# Fitting a minibinder to the copper chaperone CopZ

How can a helical protein grip a surface that is rich in charge and short of large hydrophobic side chains? This site on the copper chaperone CopZ posed that problem. A cysteine-bearing motif lay beside a run of aspartates and glutamates, and polar groups like these are already well satisfied by water.

Target sequence: MAERTLEVKGMSCGHCKMAVSGALKGLAGVSDVSVDLETGKVDVSYDEQKVNFEQMKDAVEDQGYDVVR

Starting binder sequence: SEAADLFHAQRSQERFVRRKAEDEEDRMRLRMLERLLNIIEELIRAGEEGENLRIIQILQRIAARIVAELLERNKERRRAREAAQQQ

Backbone model:
């Protein structure tokens, strides 16, 4: 079990937060997601044997928001 | 305001899908999206009341549909590349 903080640009509304959170929670191996709209930081708790950064980045970017790191 | 927040989100999504654009069909959609967002910006500046607010909401729904189409096209291209790499 690992934790990662993603830095995501362009999230400026509650619907954006829900879309990003939902996309990440839909990945097998993601157990918890916390989104901070003010900072653009997304804290993810996940099983590194089931999901990696690229999959999390793809899930967020499929919603139209860039993952910086 | 809610309309201003959505506008900034849609501008951010526009930048993302522009970087991912691959063909003329994408670029045609992007030109339409740019026009819509420019109009939305002008209407927000003029005031988020009465008929202007209703028009803003209509245009933002259209812009959201175009964004959704561009995002889906990008997602399908990514999935196709991933499928090719598994072979």
């Amino acid at each position: 079990m690992a934790e990662r903080t993603l830095e995501v640009k362009g999230m400026s509304c509650g619907h954006c937060k829900m879309a990003v959170s939902g996309a990440l929670k839909g990945l097998a191996g993601v157990s918890d997601v916390s989104v901070d709209l003010e900072t653009g930081k997304v804290d993810v708790s996940y099983d590194e044997q089931k999901v990696n950064f690229e999959q999390m980045k793809d899930a967020v970017e499929d919603q139209g928001y860039d993952v910086v790191r | 305001s809610e309309a201003a927040d959505l506008f900034h989100a849609q501008r951010s999504q526009e930048r993302f899908v522009r970087r991912k654009a691959e063909d003329e069909e994408d670029r045609m959609r992007l030109r339409m999206l740019e026009r819509l967002l420019n109009i939305i910006e002008e209407l927000i500046r003029a005031g988020e009341e009465g008929e202007n607010l209703r028009i803003i909401q209509i245009l933002q729904r259209i812009a959201a549909r175009i964004v959704a189409e561009l995002l889906e096209r990008n997602k399908e291209r990514r999935r196709a590349r991933e499928a090719a790499q598994q072979q």

The 87-residue binder faced the target with its first and third helices, and each round edited the working design, meaning the best one so far. All structures and outcomes here came from a structural model and remain plausible but untested predictions.

## Round 1: L71Y

The L71Y variant ranked lower. Leu71, on the binder's third helix, had rested against the target's Gln63 and Gly64, whereas tyrosine left the model without a reliable pose. The ring may have been too bulky so near the target's backbone.

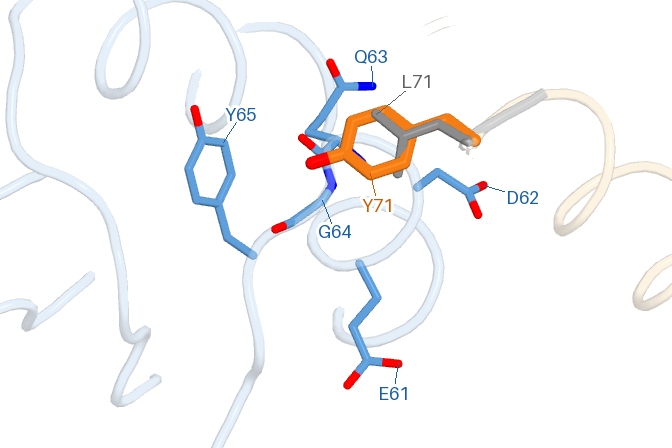
L71Y overlaid on the earlier pose near target Gln63 and Gly64, with the old side chain gray, the new one orange and target residues blue. Dashes in these pictures mark polar contacts in a single prediction; only those that persist from model to model count as bonds in the text.

## Round 2: F16R

F16R was expected to hurt. Phe16, on the binder's first helix, had lain against target Glu61 and Gly64, and with arginine no dependable complex emerged. Nearby acids apparently could not make up for losing a flat, nonpolar face.

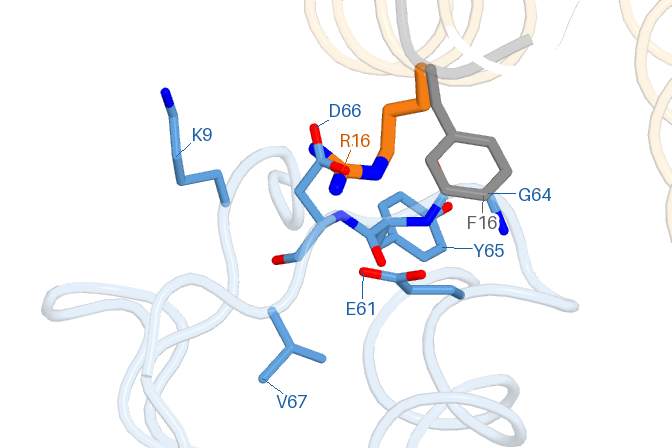
F16R overlaid on the earlier pose, with target Glu61, Gly64, Tyr65 and Asp66.

## Round 3: L71M

With L71M, computed binding went down. Leucine's fit against target Gln63 and Gly64 again gave way to an uncertain pose. Methionine is hydrophobic too, but longer and unbranched, so shape seemed to matter.

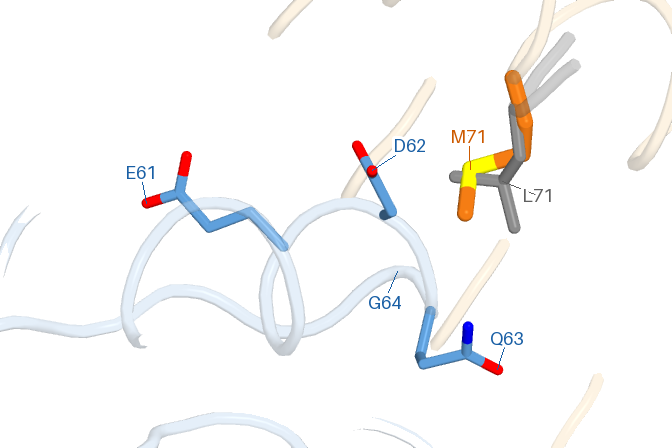
L71M beside target Glu61, Asp62, Gln63 and Gly64.

## Round 4: A4R

A4R ranked higher and entered the working design. Neither alanine nor arginine, near the start of the binder's first helix, made lasting contact with the target, so contacts did not explain the gain. Long-range attraction to the acidic surface was one possibility.

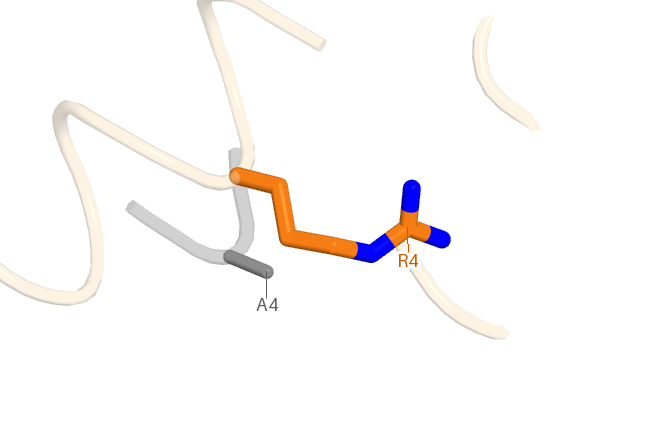
A4R, with no target residue close enough to draw.

## Round 5: E82R

The modelled interaction got stronger with E82R, which was kept. Glu82, late in the binder's third helix, had placed a negative charge near target Asp58. Arginine formed a salt bridge there instead, probably turning repulsion into attraction.

The first helix's contacts also shifted. Binder Ser12 gained a hydrogen bond to the backbone of target Gly10, binder Phe16 reached target Tyr65, and binder Lys20 paired with target Asp66. Meanwhile, binder Asp5 and Ala9 lost backbone hydrogen bonds to target Ser12, and binder Gln13 stopped packing against target Gly64.

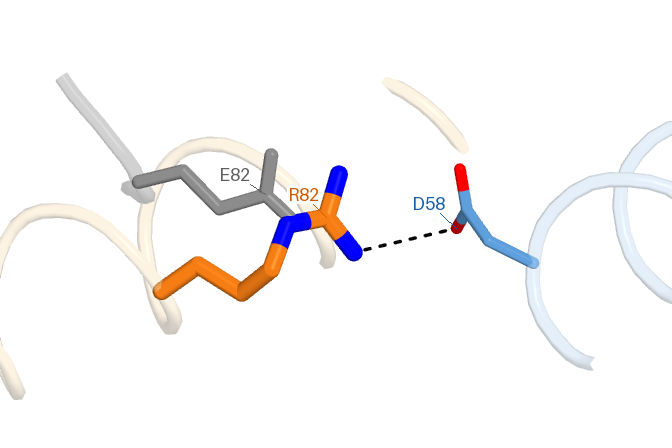
E82R beside target Asp58.

## Round 6: F16M

F16M was predicted to be damaging. The binder's Phe16 by then covered target Glu61, Gly64, Tyr65 and Asp66, while methionine reached only Gly64 and Tyr65. Binder Gln13 also lost its hydrogen bond to the backbone of target Gln63. A slender chain seemed a poor substitute for the broad ring.

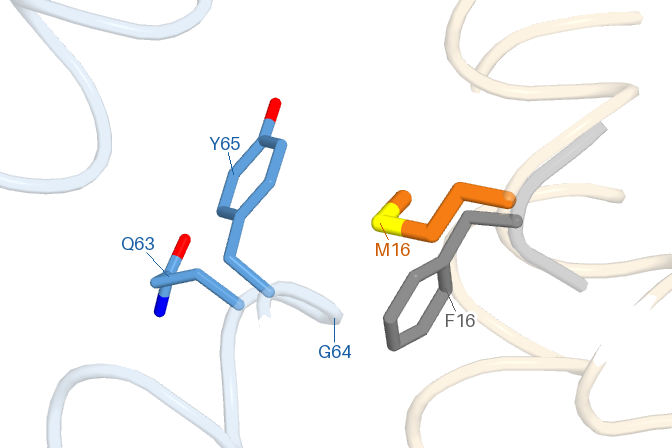
F16M near target Gln63, Gly64 and Tyr65, with the old binder overlaid on the new pose.

## Round 7: H8S and K20R

Together, H8S and K20R were expected to help, and both were carried forward. On the binder's first helix, His8 had only grazed target Ser12, whereas the smaller serine hydrogen-bonded to it. Arg20 preserved lysine's salt bridge to target Asp66, using a guanidinium group well suited to carboxylates. Binder Leu71 also picked up contact with target Gly64. Because the edits came together, neither could be credited alone.

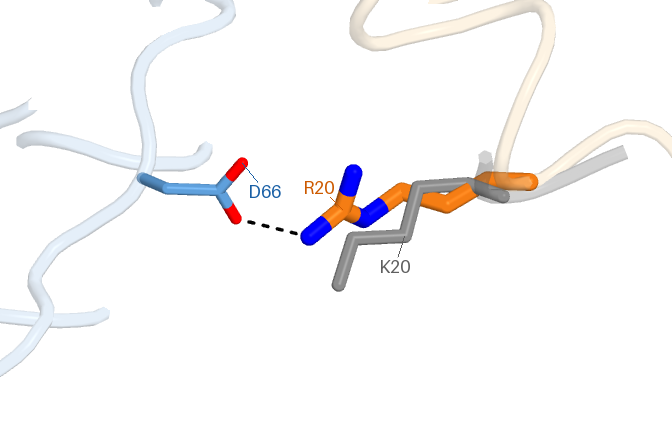
K20R beside target Asp66.

## Round 8: R19F and R20M

Computed binding fell sharply with R19F and R20M. These neighboring arginines on the binder's first helix had both formed salt bridges to target Asp66, and the variant could not be placed with confidence. Nonpolar side chains offer a carboxylate no charged partner, a likely explanation, though each edit's share was unknown.

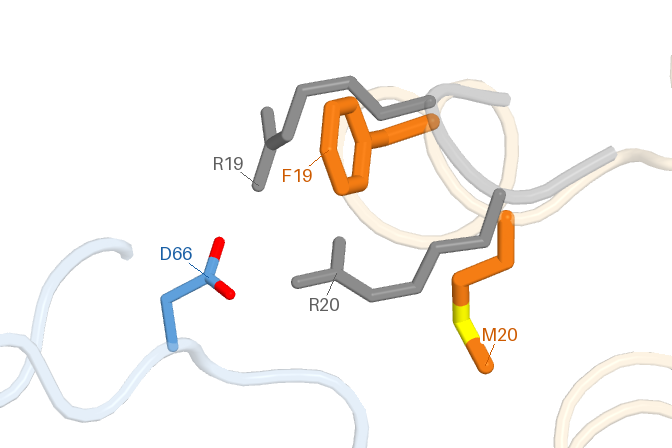
R19F and R20M overlaid on the earlier pose beside target Asp66.

## Round 9: A9V

A9V ranked far lower. Ala9, on the binder's first helix, had lightly brushed target Ser12, Cys13, His15, Cys16 and Tyr65. Valine packed against target Cys16, but binder Asp5 lost contact with target Cys13. The branched side chain may have wedged the helix away from the cysteine motif, so an added hydrophobic contact need not mean a better fit.

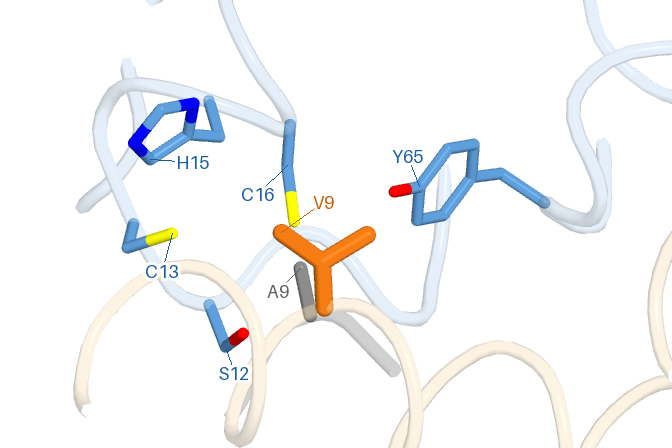
A9V among target Ser12, Cys13, His15, Cys16 and Tyr65.

## Round 10: E42R

E42R was predicted to be tolerated, ranking about level, and was not adopted. Position 42, on the binder's second helix, had no persistent target contact with either side chain. Extra positive charge was evidently not rewarded everywhere.

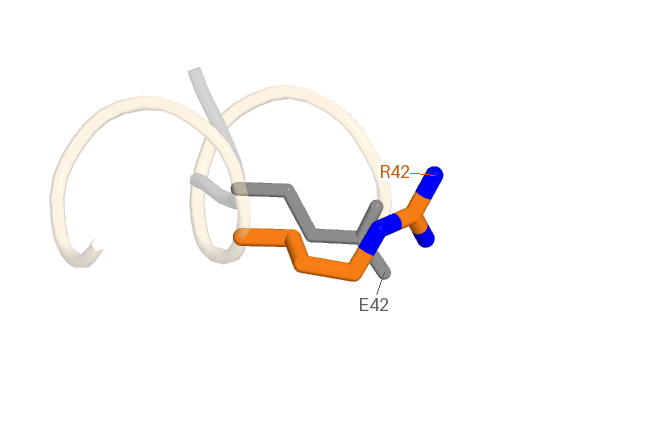
E42R, with no target residue within drawing distance.

## Round 11: F16L

The modelled interaction got much weaker with F16L. Leucine retained the binder ring's contacts with target Gly64, Tyr65 and Asp66 but missed Glu61, and binder Leu71 lost target Gln63. Binder Arg20 gained a salt bridge to target Glu61 and binder Arg78 packed against target Asp58, without rescuing the variant. Alongside the arginine and methionine results, this suggested a need for the aromatic face itself.

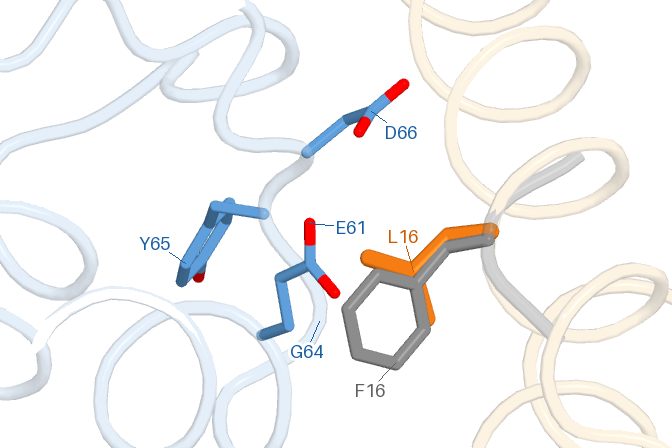
F16L near target Glu61, Gly64, Tyr65 and Asp66, with the old binder overlaid on the new pose.

## Round 12: L71F

L71F was expected to hurt considerably. Where the binder's leucine had nestled against target Gln63 and Gly64, phenylalanine yielded no trustworthy pose. Since this ring lacks a hydroxyl, tyrosine's polar tip was unlikely to have been the whole problem in round 1.

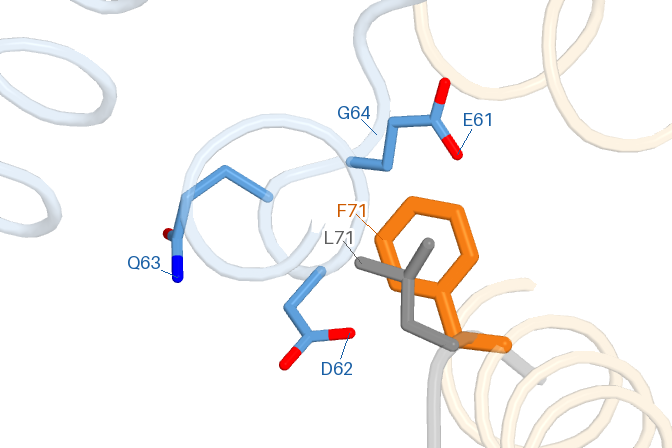
L71F beside target Glu61, Asp62, Gln63 and Gly64.

## Round 13: R20G

R20G sent computed binding down steeply. The binder's Arg20 had paired with target Asp66, and glycine made no stable contact. Binder Arg19 was still present, so a positive charge at 20 appeared valuable in its own right. Glycine also destabilizes helices, however, which could have contributed.

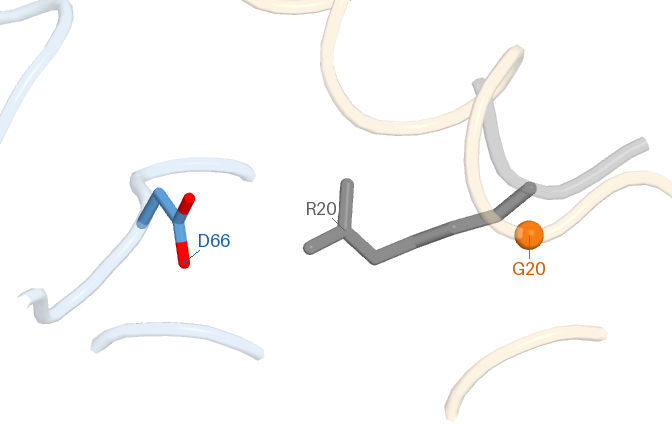
R20G beside target Asp66.

## Round 14: S12A

The binder's S12A edit ranked lower. Its serine, on the first helix, had hydrogen-bonded to the backbone of target Gly10, while alanine merely packed against that residue. The edit removed only a hydroxyl, pointing to the hydrogen bond as the useful feature.

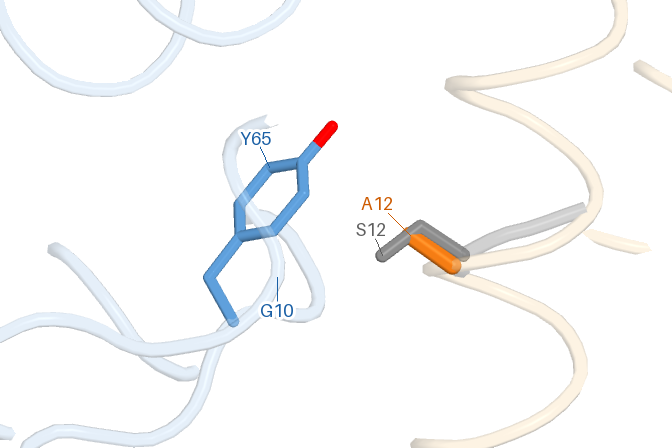
S12A near target Gly10 and Tyr65.

## Round 15: L71M

Tried again on the updated working design, L71M was predicted to be very damaging. This time methionine touched target Gln63 and Gly64, as leucine had. However, binder Asp5 lost target Cys13, and binder Gln13 lost its hydrogen bond to the backbone of target Gln63. Leucine's shape may have helped seat the first helix as well as its own.

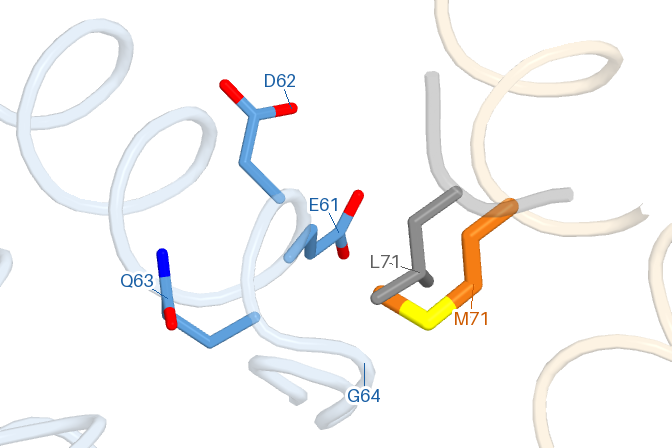
L71M on the updated design, near target Glu61, Asp62, Gln63 and Gly64.

## Round 16: N74D

N74D was predicted to be advantageous and joined the working design. Neither asparagine nor aspartate at this position on the binder's third helix held a target contact, but binder Arg20 gained a salt bridge to target Glu61. The benefit was presumably indirect, and the contacts did not reveal how the edit produced it.

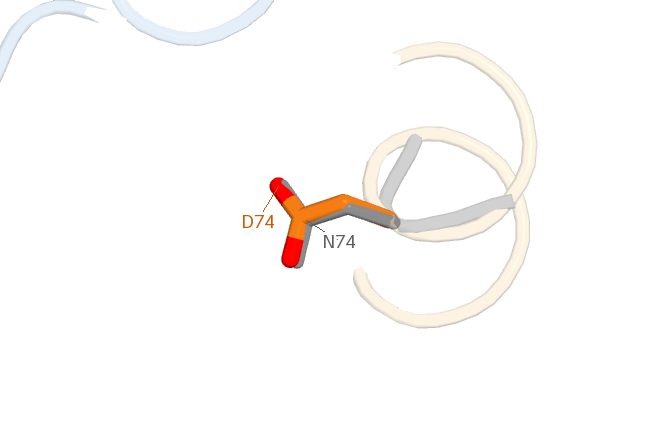
N74D, with no target residue near enough to show.

## Round 17: K75F

The modelled interaction weakened greatly with K75F. Lys75, on the binder's third helix, had both packed against target Asp62 and formed a salt bridge with it. Phenylalanine left the pose unresolved, probably because a bulky, uncharged ring could not complement the carboxylate.

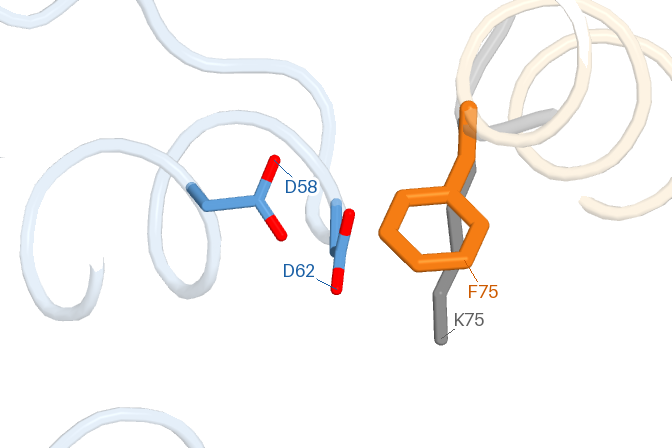
K75F overlaid on the earlier pose, with target Asp58 and Asp62.

## The final design

The best design came from round 16 and carried A4R, H8S, K20R, N74D and E82R. It ranked far higher than the start, with a confidently predicted interface.

Final binder sequence: SEARDLFSAQRSQERFVRRRAEDEEDRMRLRMLERLLNIIEELIRAGEEGENLRIIQILQRIAARIVAELLERDKERRRARRAAQQQ

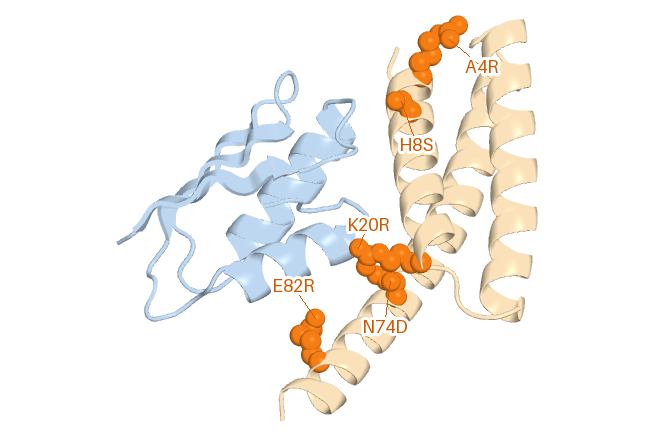
The whole final complex, with the target pale blue, the binder pale orange and side chains that differ from the start as orange spheres.

## What this target wants from a binder

The predictions favored a closely fitted nonpolar center, with binder Phe16 spread over target Glu61, Gly64, Tyr65 and Asp66, and binder Leu71 against target Gln63 and Gly64. Every replacement tried at either position ranked lower, including hydrophobic ones.

Around that center, they favored positive side chains facing the acids. Binder Arg19 paired with target Asp66, Arg20 with target Glu61 and Asp66, Lys75 with target Asp62, and Arg82 with target Asp58. Binder Arg78, never edited, bridged target Asp58, Glu61 and Asp62. Overall charge was a poor guide away from the interface, where Arg4 and Asp74 were both expected to help the binder.

Near the cysteine motif, small side chains were favored: alanine at binder position 9, serine at 12 to bond with the target's Gly10 backbone, and possibly serine at 8. Binder Gln13's hydrogen bond to the target's Gln63 backbone also looked worth preserving, though it was never tested directly.

The changes to avoid, by these predictions, were giving up the ring at binder position 16, reshaping Leu71, crowding position 9, removing the hydroxyl at 12, placing an acid at 82, and trading salt-bridging residues for nonpolar ones or glycine.